# Fitting a nanobody to a helix on a DUF559 protein

How does a binder grip a helix that mixes oily and polar side chains? This site, on a DUF559 domain-containing protein from Thiotrichales, places phenylalanine and leucine beside lysine, aspartate and glutamine. A partner has to cover the greasy parts without burying polar groups unpaired.

Target: MYPWDKLPQNNRLKVYARELRKSGNLSEVLLWQELKAKQLLGFKFDRQKIIGHYIVDFYCHSLGVVIEVDGYSHDFKVAYDAERESYLRQYQLQVIHILDQDVKRNLQGVMDYLKCVLAFRLQSIDGRYMPRI

Starting nanobody: QVQLVETGGGLVQAGGSLRLSCAASGNISSFFLLGWYRQAPGKQRELVAAILDNGNTAYADSVQGRFTISRDNAKNAVYLQMNSLTPEDTAVYFCNANNITPGGRLSSNGYWGQGTQVTVSS

Structure prediction before any mutation:
Amino acid sequence: MYPWDKLPQNNRLKVYARELRKSGNLSEVLLWQELKAKQLLGFKFDRQKIIGHYIVDFYCHSLGVVIEVDGYSHDFKVAYDAERESYLRQYQLQVIHILDQDVKRNLQGVMDYLKCVLAFRLQSIDGRYMPRI
Amino acid sequence: QVQLVETGGGLVQAGGSLRLSCAASGNISSFFLLGWYRQAPGKQRELVAAILDNGNTAYADSVQGRFTISRDNAKNAVYLQMNSLTPEDTAVYFCNANNITPGGRLSSNGYWGQGTQVTVSS
């Protein structure tokens, strides 16, 4: 039982999340094309996942991982993003931030990076399978 | 079928360095995931470093910048260079080899060595 097995839901956000999934920006669309259908190492991602008061760009339940595509002006959003980051991390979710421009300019590099970080996360949470000899 | 044997552990003073080696009896190129774990007394085993079949590496925050994982397919070996050691690095270090299933899970328990003790004195 992982801490993220008990993520809160918010029915008031369901309609808004549905609309966000219809209208996603270019970088989110490009990244989704690489994540959908379990094509990245077999991991299942949900788009625009509701977690409490927030909607996150991509969520992988089996890993407890959130992927956020941040705009180039990320730096001036830091203060209000801190509350969001803290909220997500209380469930021991790993939050991975990807720059919008990196998705547009170097998608292969982003996917290589994600493959590595996600594989590391998988090994980290499953590392307790060591035999007792 | 695959046996992993760690060497290179020992006693070292804080600030020192050690290089761990993991020799495999089977072909390590058949594994997507190679890694080093450690377990200190009374603590859960934790992953410290991993290297993918394409050479990409990842590290736990606690060792980032101090530890370097590498592999040599010709010698059938995996290495962990450990620099700037502190007493908190004291643990038994284990080499591990595994794969990922199409369902996004580790294939099974994977293959583990018996471990090598690293002790960092203050």
């Amino acid at each position: 039982m992982y801490p993220w097995d008990k993520l809160p839901q918010n029915n008031r956000l369901k309609v808004y999340a549905r609309e966000l999934r219809k209208s996603g920006n270019l970088s989110e669309v490009l990244l989704w094309q690489e994540l959908k259908a379990k094509q990245l190492l077999g991991f299942k991602f949900d788009r625009q996942k509701i977690i409490g008061h927030y909607i996150v760009d991509f969520y992988c339940h089996s890993l407890g991982v959130v992927i956020e595509v941040d705009g180039y002006s990320h730096d001036f959003k830091v203060a209000y993003d801190a509350e969001r980051e803290s909220y997500l991390r209380q469930y021991q979710l790993q939050v991975i931030h990807i720059l919008d421009q990196d998705v547009k300019r170097n998608l292969q590099g982003v996917m290589d990076y994600l493959k590595c970080v996600l594989a590391f996360r998988l090994q980290s949470i499953d590392g307790r399978y060591m035999p007792r000899i | 079928q695959v046996q992993l044997v760690e060497t290179g552990g020992g006693l070292v003073q804080a600030g020192g360095s050690l290089r761990l080696s993991c020799a495999a009896s089977g072909n390590i190129s058949s594994f997507f995931l190679l890694g080093w774990y450690r377990q200190a007394p009374g603590k859960q085993r934790e992953l410290v470093a991993a290297i993918l079949d394409n050479g990409n590496t990842a590290y736990a925050d606690s060792v980032q910048g101090r530890f370097t994982i590498s592999r040599d397919n010709a010698k059938n070996a995996v290495y962990l260079q450990m620099n700037s050691l502190t007493p908190e690095d004291t643990a038994v270090y284990f080499c591990n080899a595994n794969n990922i299933t199409p369902g996004g899970r580790l294939s099974s328990n994977g293959y583990w060595g018996q471990g090598t003790q690293v002790t960092v004195s203050s």

Numbering runs sequentially along each chain, without an antibody scheme. All structures and binding outcomes here were computed, and none was measured. Each step changed the best nanobody so far, called the parent.

## Step 1: Positions 59 and 109

Changing tyrosine 59 to serine and asparagine 109 to tyrosine gave what was expected to be a far weaker binder. Tyr59 in CDR2 had only grazed the target's Phe120, and Asn109 in CDR3 had no lasting contact. The variant could not be placed reliably, a loss those sparse contacts did not explain.

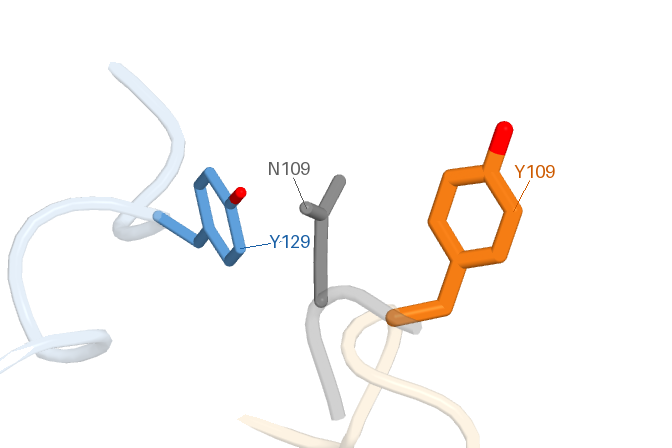
Asparagine 109 to tyrosine, overlaid on the parent's pose near Tyr129, with the old side chain gray, the new orange and target residues blue. In every panel, a dashed line is a polar contact in that particular model; only those that persist from model to model count as bonds in the text.

## Step 2: Position 52

With leucine 52 to isoleucine, the expected binding was much weaker. Leu52 in CDR2 had rested against the target's Lys115 and Cys116, but no convincing arrangement emerged with isoleucine. The two are equally sized and branch at different carbons, so shape may have mattered in this parent.

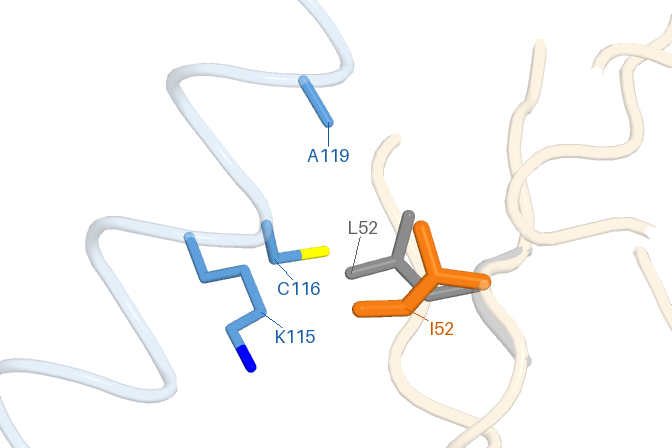
Leucine 52 to isoleucine, overlaid on the parent's pose beside the target's Lys115, Cys116 and Ala119.

## Step 3: Position 56

Asparagine 56 to leucine was also expected to make a far weaker binder. This CDR2 asparagine had leaned on the target's Cys116, while the variant's placement was uncertain. A wholly nonpolar side chain may have suited this spot poorly.

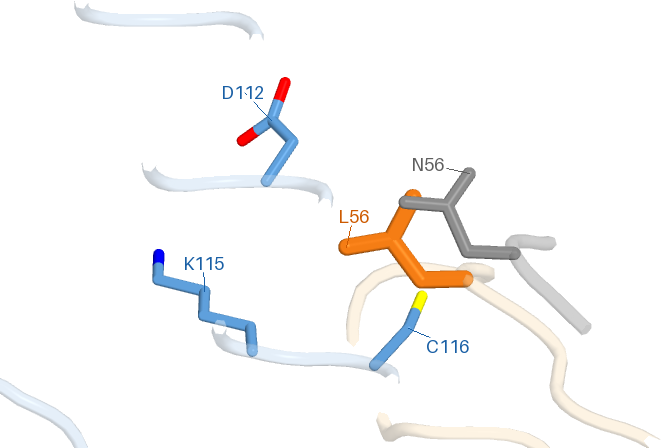
Asparagine 56 to leucine, with the target's Asp112, Lys115 and Cys116.

## Step 4: Positions 52 and 57

Combining leucine 52 to isoleucine with threonine 57 to alanine produced a predicted weaker binder. The nanobody docked differently, with residue 52 leaving the target's Lys115 and Cys116 for Phe120. Its CDR2 neighbor 57, formerly brushing Cys116, now brushed Phe120 and Pro131.

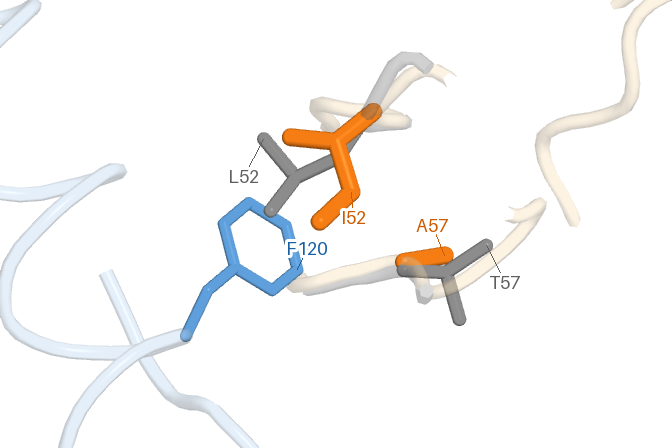
Leucine 52 to isoleucine and threonine 57 to alanine near the target's Phe120, with the parent overlaid on the new pose.

## Step 5: Positions 100 and 104

Expected binding fell sharply after changing isoleucine 100 to leucine and glycine 104 to serine, both in CDR3. Ile100 had pressed on the target's Leu122, and Gly104 had skimmed Leu41, Gly42, Phe43 and Leu122. No dependable complex emerged, and either change could have been responsible.

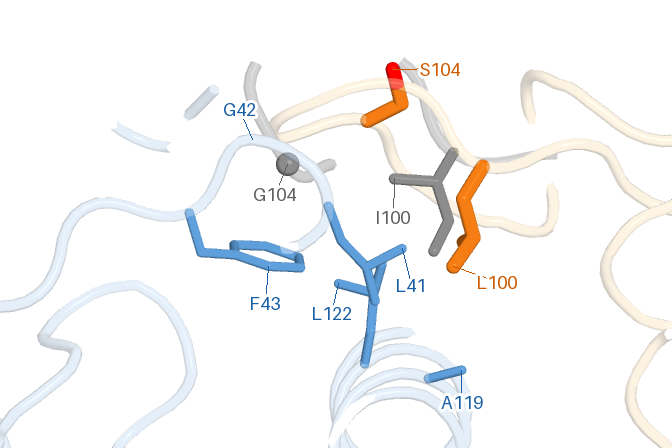
Isoleucine 100 to leucine and glycine 104 to serine, with the target's Leu41, Gly42, Phe43, Ala119 and Leu122.

## Step 6: Positions 33 and 103

Leucine 33 to valine with glycine 103 to aspartate was expected to be a stronger binder, and became the parent. In CDR1, Val33 kept leucine's contact with the target's Gln123. In CDR3, Asp103 grazed Gly42 just as glycine had. These unchanged partners neither explained the gain nor showed which change supplied it.

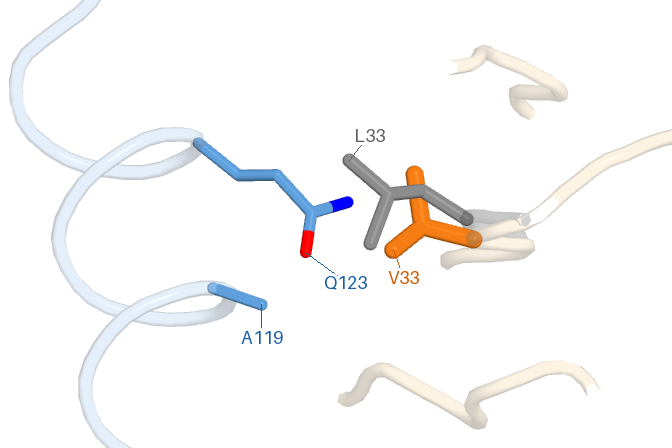
Leucine 33 to valine, with the target's Ala119 and Gln123.

## Step 7: Position 52

Leucine 52 to aspartate left a far weaker predicted binder. Leucine had lain against the target's Lys115 and Cys116, and the variant had no trustworthy position. Aspartate can pair with lysine, but here it probably sacrificed nonpolar contact and put a charge where it was costly to bury.

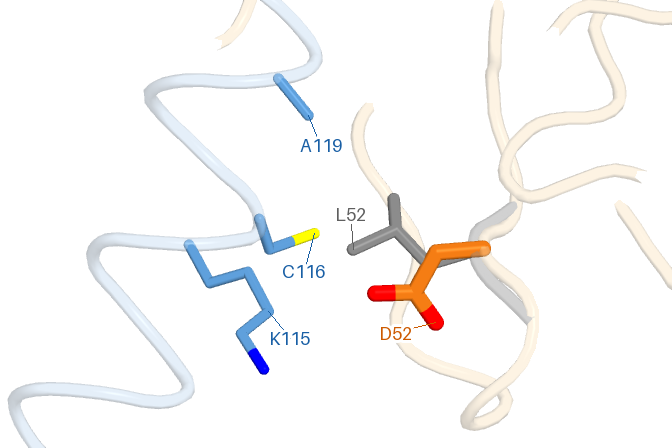
Leucine 52 to aspartate, overlaid on the parent's pose beside the target's Lys115, Cys116 and Ala119.

## Step 8: Positions 100 and 104

Changing isoleucine 100 to phenylalanine and glycine 104 to threonine was expected to weaken binding greatly. In this parent, Ile100 touched the target's Ala119 and Leu122, while Gly104 still skimmed the Leu41 to Phe43 loop. The variant could not be docked convincingly, perhaps because both replacements added bulk near Leu122.

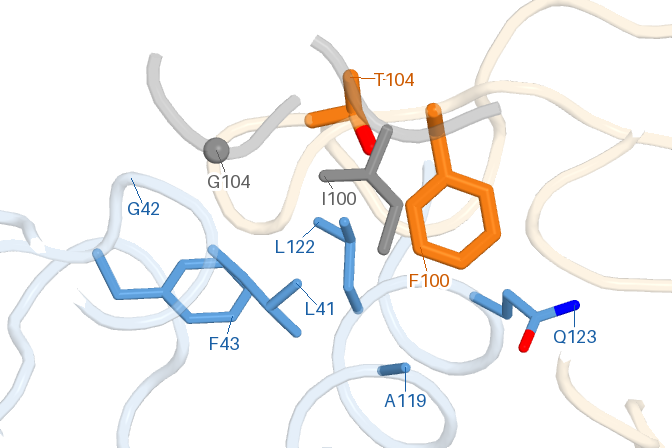
Isoleucine 100 to phenylalanine and glycine 104 to threonine, overlaid on the parent's pose near the target's Leu41 to Phe43, Ala119, Leu122 and Gln123.

## Step 9: Positions 103 and 104

Aspartate 103 to glycine plus glycine 104 to isoleucine gave a much weaker expected binder. Both positions had lightly touched the target's Gly42, and the variant's placement was unresolved. Glycine at 103 had been compatible with the starting complex, which cast more suspicion on the bulky Ile104.

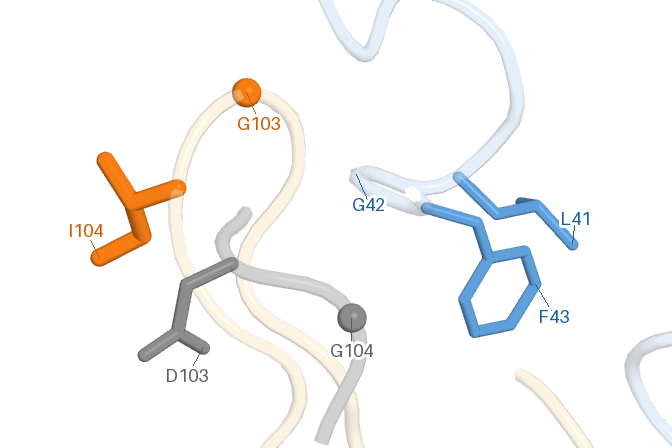
Aspartate 103 to glycine and glycine 104 to isoleucine, overlaid on the parent's pose by the target's Leu41, Gly42 and Phe43.

## Step 10: Position 52

Leucine 52 to isoleucine was now expected to make a stronger binder, and was carried forward. Ile52 met the target's Lys115 and Cys116, as leucine had. The contacts did not explain the reversal from step 2, but this parent carried Val33 and Asp103, suggesting that the change's value depended on its background.

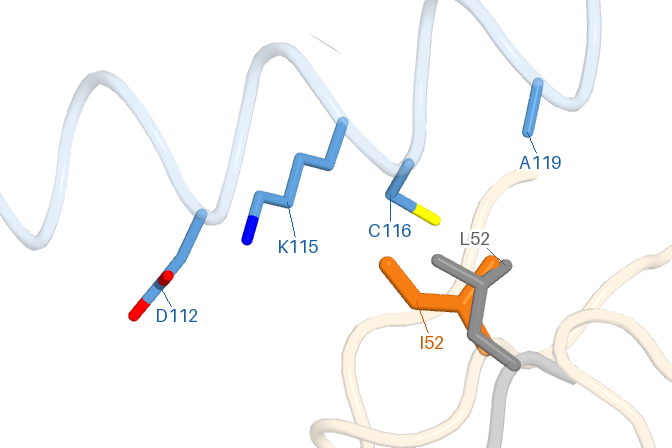
Leucine 52 to isoleucine, with the target's Asp112, Lys115, Cys116 and Ala119.

## Step 11: Positions 104 and 105

After glycine 104 to tyrosine and arginine 105 to glutamine, the nanobody was expected to be a far weaker binder. Tyr104 pressed on the target's Leu41 and Gly42, while Gln105 lost arginine's light touch on Leu122 and Arg128.

Elsewhere, the binder's Phe32 gained contact with the target's Lys115 and Ala119, and its Asp53 formed a salt bridge to Lys115, but its Ile100 lost Ala119. The new contacts may have come at the cost of CDR3's fit.

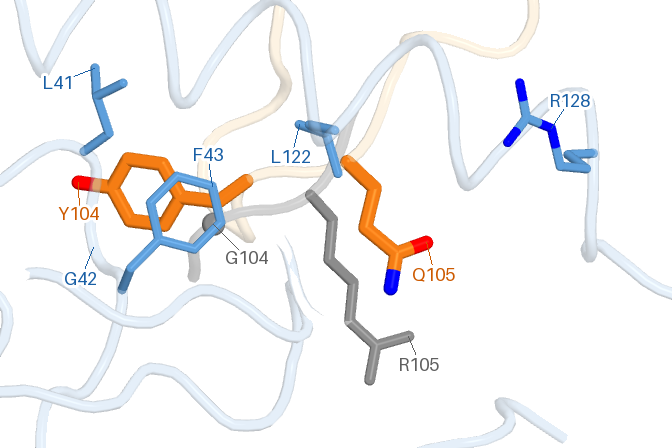
Glycine 104 to tyrosine and arginine 105 to glutamine, with the target's Leu41, Gly42, Phe43, Leu122 and Arg128.

## Step 12: Position 106

Leucine 106 to threonine left expected binding about level, so the parent stayed. Leu106 in CDR3 had nestled against the target's Leu122, Gln123, Asp126 and Tyr129, with backbone hydrogen bonds to Arg128 and Tyr129. Thr106 instead hydrogen-bonded to Gln123 and Asp126, and touched Met130.

The framework's Tyr37 and Arg45 also gained hydrogen bonds to the target's backbone at Gln123 and Gly127, respectively. Polar bonding apparently made up for the lost nonpolar contact.

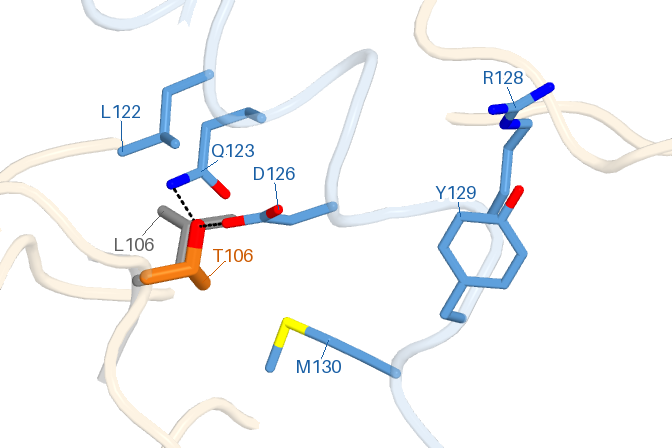
Leucine 106 to threonine, with the target's Leu122, Gln123, Asp126, Arg128, Tyr129 and Met130.

## Step 13: Positions 98 and 106

Asparagine 98 to phenylalanine together with leucine 106 to phenylalanine made a far weaker predicted binder. The nanobody shifted: CDR3 residue 98, previously grazing the target's Tyr129, now met Asp112 and Tyr113. Phe106 left leucine's site for the target's Ile98, Asp102, Gly109, Val110 and Tyr113, bonding backbone to backbone with His97. The two rings may have been too large for the original fit.

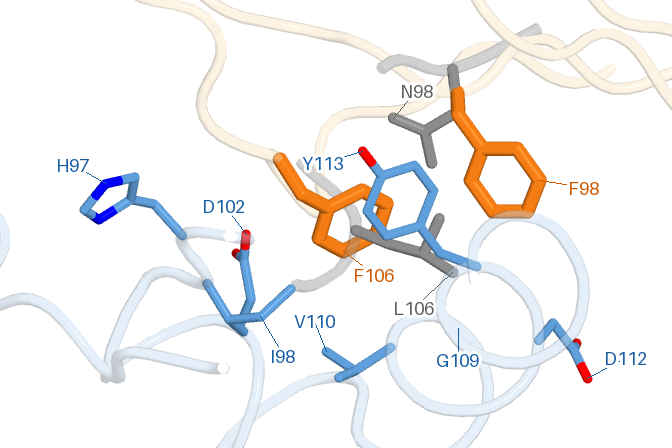
Asparagine 98 and leucine 106 to phenylalanine, with the parent overlaid on the new pose near the target's His97, Ile98, Asp102, Gly109, Val110, Asp112 and Tyr113.

## Step 14: Positions 50 and 103

With alanine 50 to serine and aspartate 103 to leucine, expected binding hardly moved, and neither was kept. Ala50 in CDR2 had sat against the target's Phe120, whereas Ser50 only brushed it and Gln123. Leu103 grazed Gly42 like aspartate, and the binder's Phe32 picked up the target's Lys115. A charge at 103 seemed dispensable in this combination.

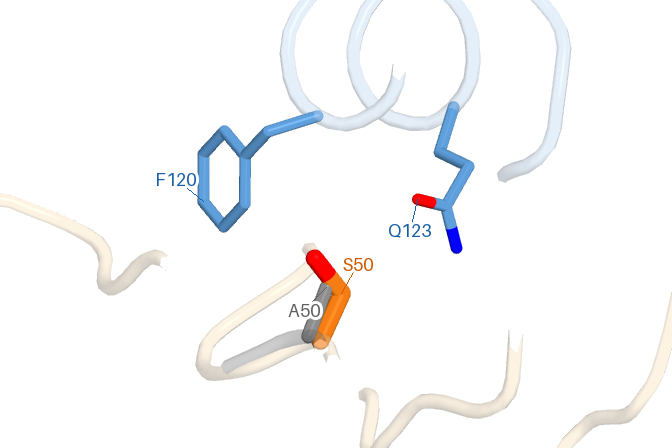
Alanine 50 to serine, with the target's Phe120 and Gln123.

## Step 15: Position 56

Asparagine 56 to arginine was expected to be neither stronger nor weaker, and was not retained. Arginine kept the contact with the target's Cys116 and reached Asp112 and Tyr113 too. Its polar tip may explain why it was tolerated when leucine, in an earlier parent, was not.

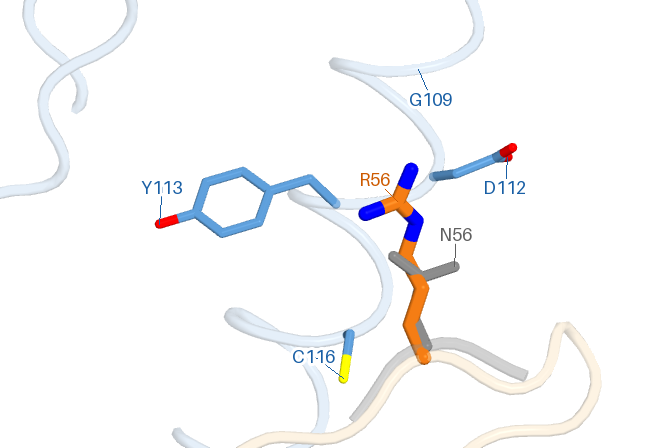
Asparagine 56 to arginine, with the target's Gly109, Asp112, Tyr113 and Cys116.

## Step 16: Position 108

Predicted binding was essentially unchanged by serine 108 to alanine, so the parent remained. This CDR3 serine had only brushed the target's Tyr129, and alanine made no persistent contact. The hydroxyl seemingly contributed little.

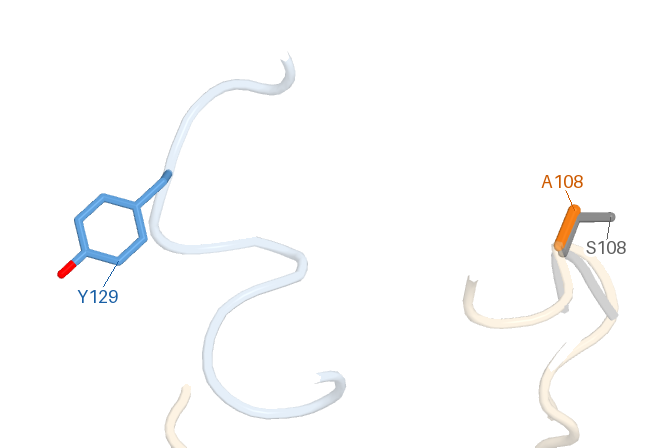
Serine 108 to alanine, near the target's Tyr129.

## What the predictions favor

The best design came from step 10, carrying Val33, Ile52 and Asp103. It was expected to be a far stronger binder than the starting nanobody, and its interface was modelled with confidence.

Final nanobody: QVQLVETGGGLVQAGGSLRLSCAASGNISSFFVLGWYRQAPGKQRELVAAIIDNGNTAYADSVQGRFTISRDNAKNAVYLQMNSLTPEDTAVYFCNANNITPDGRLSSNGYWGQGTQVTVSS

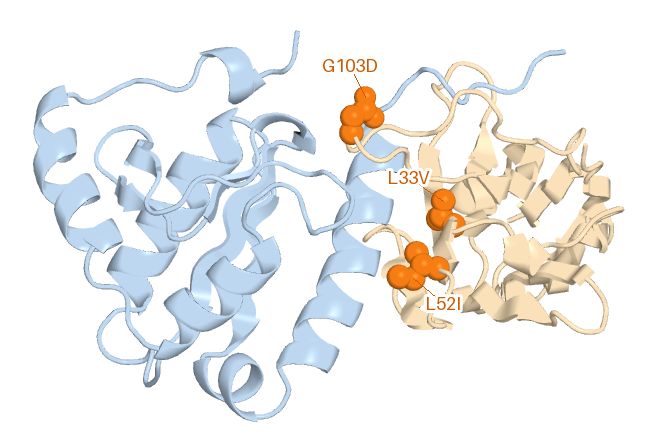
The final complex, with the target pale blue, the binder pale orange and the changed side chains as orange spheres.

The predictions favored a largely nonpolar grip along the helix. The binder's Leu47, Ala50 and Ala58 covered the target's Phe120, Ile52 lay on Lys115 and Cys116, and Ile100 met Ala119 and Leu122. Val33 touched the target's Gln123, which also hydrogen-bonded to the framework's Tyr37. On the flanking target loops, the binder's Phe32 met Leu41, Arg45 met Met130, and Phe94 and Trp112 covered Pro131.

Binder position 106 accepted either leucine's nonpolar bulk or threonine's hydrogen bonds, and 56 did best with a polar side chain. Position 52 favored an aliphatic residue, with the best shape depending on the background. The predictions argued against aspartate at 52, leucine at 56 and paired phenylalanines at 98 and 106. They also favored keeping Ile100 and Gly104: every variant replacing either fared far worse, although each carried a second change.